The target is a TnsA endonuclease N-terminal domain-containing protein from Rhodospirillales, possibly just one domain of it. Its binding site combines exposed strand edges with neighboring loops and a helix, and the binder is a 75-residue minibinder.

Target sequence: MREPARRVVTPSKGRVVGRFFSGKNKRHVPWESQLERDCMRVLDILPEVEAYWSQPFGLMYEHYGKVKTYYPDIEVKTRTGRKIIEVKPNSKLIKSGIFDRFEVIRDLLREKGYSFEVWTEDQIRPEPLLSNVKLLQPYRLLGGTLYSVIAIARAFEGKERITIRELARKISADEALEAVLPYIAEGKLCVDLHQPITEDSLVWFFEEAEQ

Starting binder: MKEVEHEKVQPGNPKEGELAVYKSKNEEGKYFVLAAEADEDGLPKNNPVQKAVEITEEQAKDKEFLKKKAKEMSK

Folding the sequences together gives this model.
Amino acid sequence: MREPARRVVTPSKGRVVGRFFSGKNKRHVPWESQLERDCMRVLDILPEVEAYWSQPFGLMYEHYGKVKTYYPDIEVKTRTGRKIIEVKPNSKLIKSGIFDRFEVIRDLLREKGYSFEVWTEDQIRPEPLLSNVKLLQPYRLLGGTLYSVIAIARAFEGKERITIRELARKISADEALEAVLPYIAEGKLCVDLHQPITEDSLVWFFEEAEQ
Amino acid sequence: MKEVEHEKVQPGNPKEGELAVYKSKNEEGKYFVLAAEADEDGLPKNNPVQKAVEITEEQAKDKEFLKKKAKEMSK
Repeated sequence: MREPARRVVTPSKGRVVGRFFSGKNKRHVPWESQLERDCMRVLDILPEVEAYWSQPFGLMYEHYGKVKTYYPDIEVKTRTGRKIIEVKPNSKLIKSGIFDRFEVIRDLLREKGYSFEVWTEDQIRPEPLLSNVKLLQPYRLLGGTLYSVIAIARAFEGKERITIRELARKISADEALEAVLPYIAEGKLCVDLHQPITEDSLVWFFEEAEQ
Repeated sequence: MKEVEHEKVQPGNPKEGELAVYKSKNEEGKYFVLAAEADEDGLPKNNPVQKAVEITEEQAKDKEFLKKKAKEMSK
């Protein structure tokens, strides 16, 4: 959709290794490590994520008499706000003082209206999450579905959750997963991504919080 | 975490709202001049980079070039 055009390209930007086509942004997002690429796979599937960008800005600050610039890895826009995700392999967390520096950065970002999270392999690559998002990714890129959202809603018959198998039956689909996975990939339907996705998986509609 | 430490390139302190200007060298050995809004102490305490210009190594060592660039960028 929209990219942050107002931000200055950062001087510490590393070498781009590849580009990930974001189904949510409808644009390529550059990445510098495989862990960042896997993070983008997860973000592209999570229903609460509206958009995300790599290296959105440089933030200058002073700390103990020294001026530094922090370059966030990923900015995420959700329906409830904005967050920065620092993508960090577990092996890099053993550096002395790293957590104290995270707290400085967290406070700086809070003052700018961002929450701050550190995502490692533990958040990005647990199974079956990573396998599930890889399964869903092609359906995100297909566009278009054979069944209207109204037909899908009617199949629930007032229930909050039904199985993929039951949904497919109610819409007379020949192949249950192929019929339903596109709706999950687009964020119209939710599934527990921390369990293997099968025809017995429960699905429900993604609902925006009312405030 | 990507952080770059800087050196101040302008003499004196910018006033609040003016741009504080610094030079830096990134991990690839490239040199830049960066600017961000100054606070009441003349420091870019938690301000986004507003301007960044790549410079050569020779320019990064040239104090008169840096003073001129800093004046240009502080506007």

The binder's first strand pairs with the target around Val67 to Tyr71, while its fourth runs beside target Gly58 to Met60. All structures and binding effects here are computed, not measured. Each design is compared with the template, the best binder so far, which is initially the starting sequence.

Does M1Y enhance binding to the target?

Prediction: No, it reduces binding. Binder Met1 nestles among target Tyr70, Glu86, Phe102 and Ile105. The tyrosine design has no reliable placement, but a rigid ring may fit this largely hydrophobic pocket less well than flexible methionine.

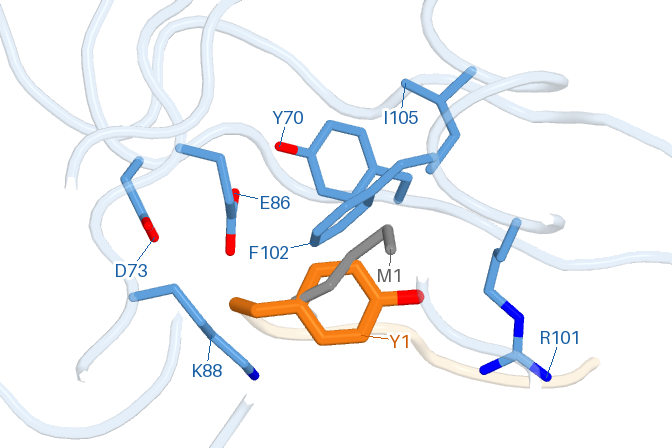
M1Y near target Tyr70, Glu86, Phe102 and Ile105, with the old side chain gray, the new one orange and target residues blue. These views use one predicted model apiece and draw its polar contacts as dashes; a bond that most other predictions lack is treated as absent in the text.

Would N26S/L34F be a gain or a loss for binding?

Prediction: A loss. Binder Asn26 and Leu34, on the second and third strands, both touch target Pro11. One side chain shrinks while the other grows, and with the resulting pose uncertain, this design cannot separate their effects.

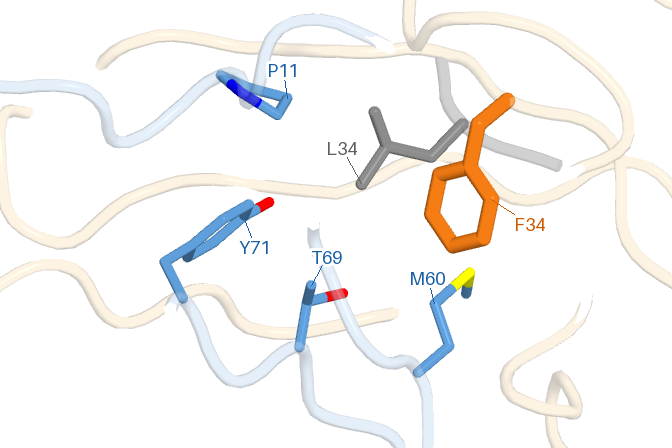
L34F from the N26S/L34F design, overlaid on the template's pose near target Pro11, Met60, Thr69 and Tyr71.

Is L34F on its own bad news for binding?

Prediction: Yes, it's bad news, even with binder Asn26 intact. The new contacts are unclear, though the space beside target Pro11 may suit leucine better than a broad aromatic ring.

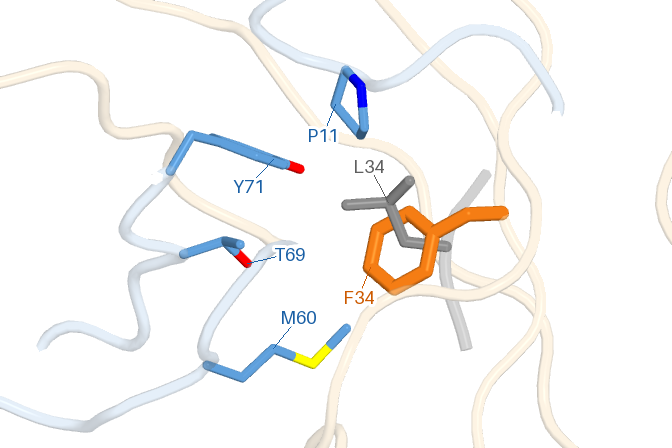
L34F near target Pro11, Met60, Thr69 and Tyr71.

True or false: the V4E/V49I design binds less tightly than the template.

Prediction: True, it binds less tightly. Binder Val4 pairs its backbone with target Thr69 and touches Tyr71. Binder Val49 pairs with target Gly58 and lies against Val8 and Met60. The design adds charge at one site and bulk at the other, and no dependable structure shows which matters.

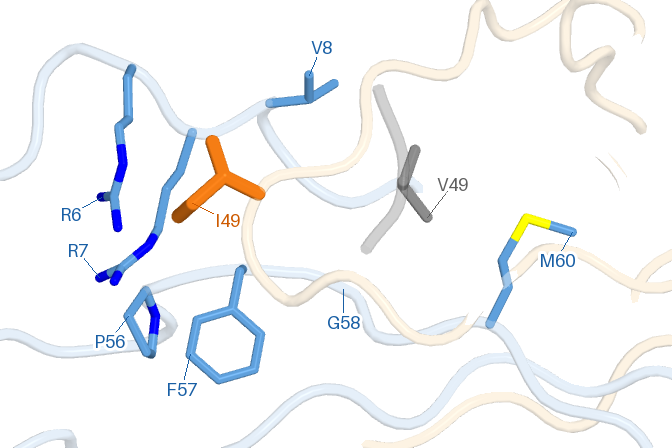
V49I overlaid on the template's pose near target Val8, Gly58 and Met60.

Is the binder worse after F32D/K45R?

Prediction: Yes, it binds worse. Binder Phe32 rests against target Pro11, whereas binder Lys45 only grazes target Met60 to Glu62. Aromatic rings stack well on proline, so trading one for a small acid is a plausible cost, although the pose is unresolved and the arginine could also contribute.

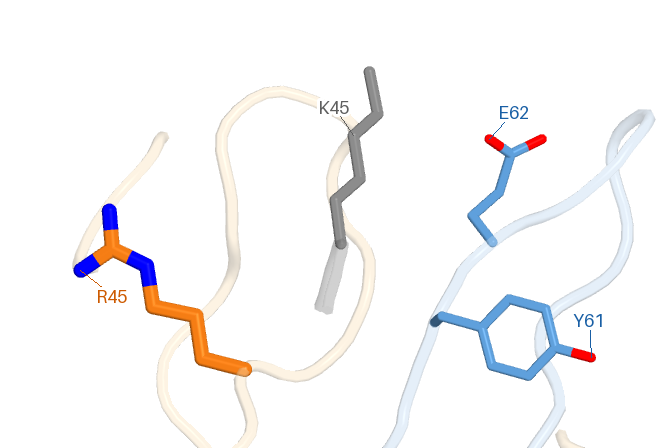
K45R overlaid on the template's pose near target Tyr61 and Glu62.

Does A35L strengthen binding?

Prediction: No, it weakens binding. Binder Ala35, on the third strand, hardly reaches target Met60, and the leucine design cannot be placed with confidence. The contacts do not explain this loss.

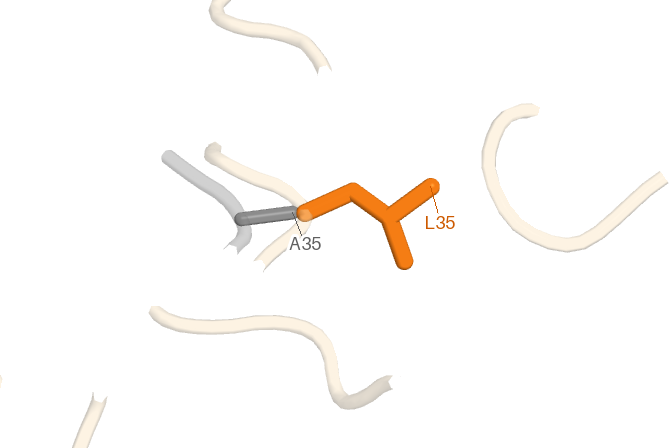
A35L overlaid on the template's pose, with no target residue close enough to draw.

Would E3M/E5D be a gain or a loss?

Prediction: A large loss. Binder Glu3 forms a salt bridge with target Arg101, hydrogen-bonds to Tyr61 and leans on Tyr70. Binder Glu5 forms a salt bridge with target Lys66. Methionine removes one charge, and aspartate shortens the reach of the other. The new arrangement is uncertain, but poorer charge pairing at either site could account for the drop.

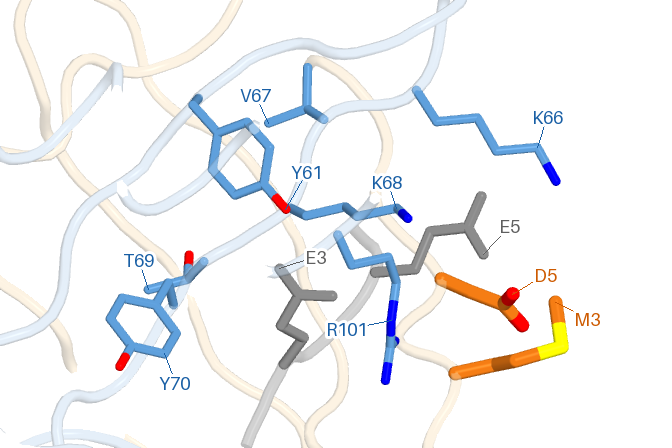
E3M/E5D overlaid on the template's pose near target Tyr61, Lys66, Tyr70 and Arg101.

Is N47A bad news for binding?

Prediction: No, it's very good news, a large gain. On the binder's fourth strand, Ala47 keeps the backbone hydrogen bond that Asn47 makes with target Met60, and neighboring binder Pro48 gains contact with target Leu59. A small, nonpolar side chain probably lets the strands settle together more comfortably. This design becomes the template.

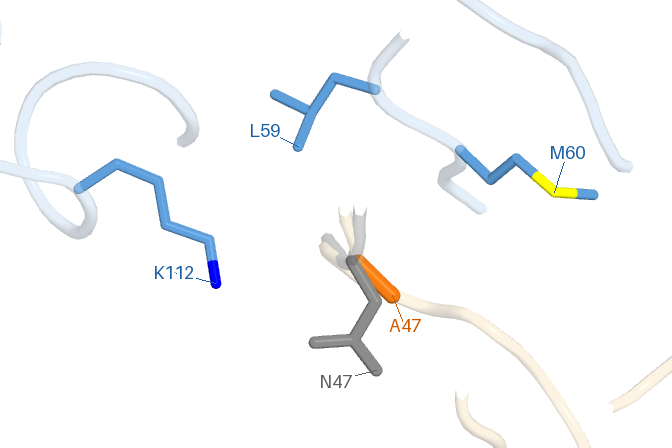
N47A near target Leu59, Met60 and Lys112.

True or false: adding P48I makes binding less tight.

Prediction: True, it binds less tightly. Binder Pro48 touches target Leu59, while isoleucine meets Phe57 and Lys112 instead. Elsewhere, binder Met1 loses target Ile105, and binder Glu28 loses target Gly14. The new contacts apparently do not repay those given up.

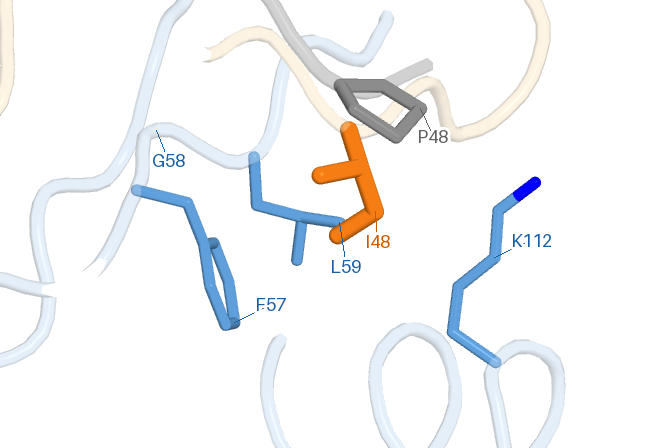
P48I near target Phe57, Gly58, Leu59 and Lys112.

Is the binder worse than the template after V4E/N46G?

Prediction: Yes, it binds far worse. Binder Asn46 lies against Leu108 and Lys112 on the target's helix, hydrogen-bonding to Glu111 and the Leu108 backbone. Glycine has no side chain to do this and makes a strand more flexible. That is a plausible cause, but the pose is unreliable and binder Val4, paired with target Thr69, changes too.

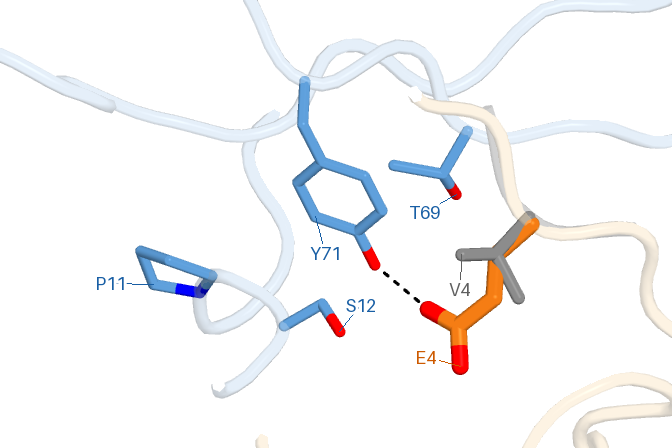
V4E near target Pro11, Ser12, Thr69 and Tyr71.

Does H6N enhance binding?

Prediction: Yes, it enhances binding. Binder His6, in the loop after the first strand, lies across target Val67, Lys68 and Thr69. Asparagine gives up that packing and a bond to the Thr69 backbone, but still hydrogen-bonds to Thr69, keeps the backbone pairing with Val67 and adds a side-chain bond to the Val67 backbone.

Meanwhile, binder Leu34 gains target Thr69, and binder Asn26 loses target Pro11. A compact amide seems to suit this strand edge, and H6N joins N47A in the template.

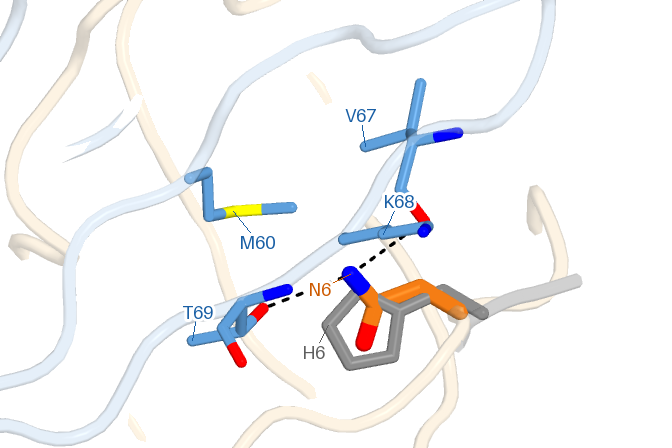
H6N near target Met60, Val67, Lys68 and Thr69.

Would P48L/V49I be a gain or a loss?

Prediction: A large loss. The binder shifts on the target. Its Leu48 finds no lasting contact to replace target Leu59, and its Ile49 touches target Val9, abandoning Met60 and the backbone bond to Gly58. Binder Asn46 loses part of its hold on the helix, and binder Leu34 leaves target Thr69. Both designs containing V49I fare worse, hinting that extra bulk fits poorly there, though neither isolates it.

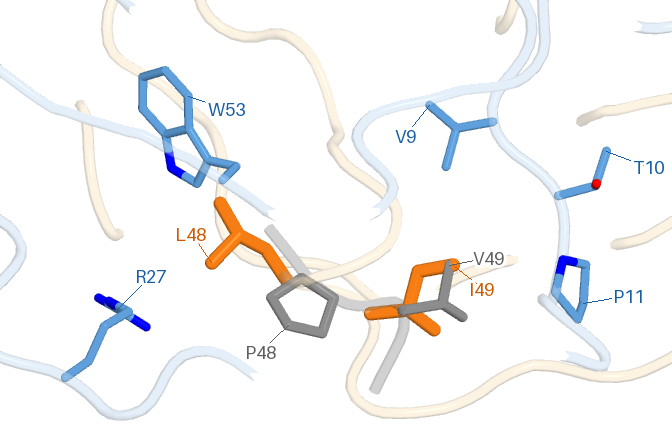
P48L/V49I near target Val9, Thr10 and Pro11, with the template overlaid on the new pose.

Is V4E/P48L bad news for binding?

Prediction: No, it's good news. Binder Leu48 keeps proline's contact with target Leu59 and also reaches Val8 and Phe57. Binder Glu4 retains the backbone bond to target Thr69 and picks up Tyr71, which Val4 no longer touches in the template. Binder Asn6 gains target Lys68 but loses its added bond to Val67, while target Met60 trades contact with binder Val49 for Leu34.

Broader hydrophobic coverage by leucine may explain the gain, but neither substitution is tested alone. Both also appear in losing designs, so a failed pair need not condemn each member. Both enter the template.

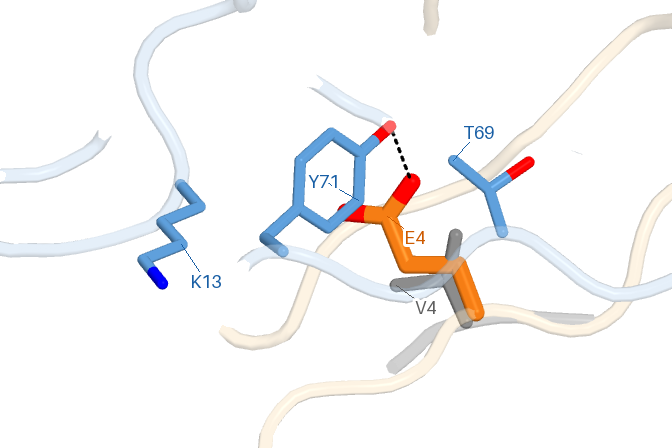
V4E near target Lys13, Thr69 and Tyr71.

True or false: the A47V design binds less tightly than the template.

Prediction: True, and by a wide margin. Binder Val47 touches target Gly58 and Met60 but loses alanine's backbone hydrogen bond to Met60. Binder Asn6 gains target Met60, and binder Leu34 loses target Thr69. With both asparagine and valine trailing alanine, close strand pairing seems to favor a very small side chain here.

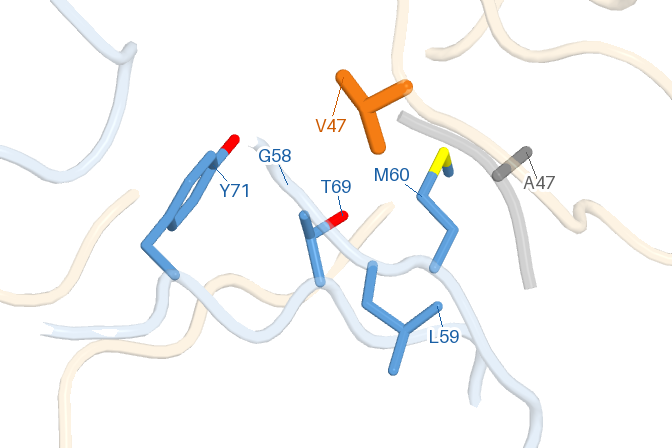
A47V near target Gly58, Leu59 and Met60, with the template overlaid on the new pose.

Is the binder worse after E37D?

Prediction: Yes, it binds far worse. Binder Glu37 reaches from a loop to form a salt bridge with target Arg6. Aspartate keeps the charge but is one carbon shorter, so it may fall short of the arginine. There is no trustworthy pose to confirm this.

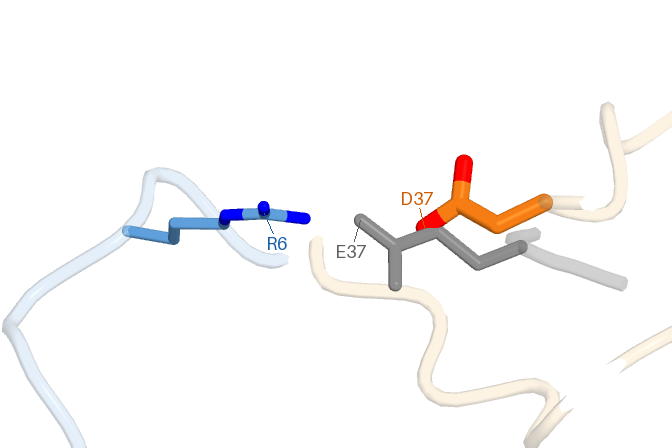
E37D overlaid on the template's pose near target Arg6.

The best design overall carries V4E/H6N/N47A/P48L. It is predicted to bind far better than the starting binder, and its interface is modelled with confidence.

Final binder: MKEEENEKVQPGNPKEGELAVYKSKNEEGKYFVLAAEADEDGLPKNALVQKAVEITEEQAKDKEFLKKKAKEMSK

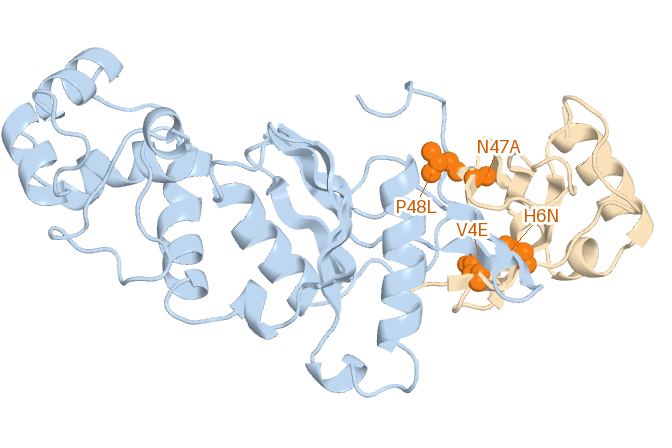
The final complex, with the target pale blue, the binder pale orange and the V4E/H6N/N47A/P48L side chains as orange spheres.

For this target, the predictions favor backbone pairing along both strand edges, supported by side chains of suitable length. At the binder's N-terminal end, that means flexible, hydrophobic Met1 in the pocket by target Phe102, glutamates at positions 3 and 5 facing target Arg101 and Lys66, and a compact amide at position 6 beside target Val67 and Thr69. Binder position 4 pairs through its backbone and can accommodate glutamate.

Along the other edge, the favored binder has polar Asn46 against the target's helix, tiny Ala47 paired with target Met60, hydrophobic Leu48 across target Val8, Phe57 and Leu59, and Val49 paired with target Gly58. It also keeps aromatic Phe32 on target Pro11 and long, acidic Glu37 at target Arg6.

The predictions argue against extra bulk at binder positions 1, 34, 35 and 47, isoleucine at 48 and a shorter acid at 37. Less certainly, since the evidence comes from paired substitutions, they discourage enlarging Val49, removing the Asn46 side chain or Phe32 ring, and disturbing the first strand's salt bridges.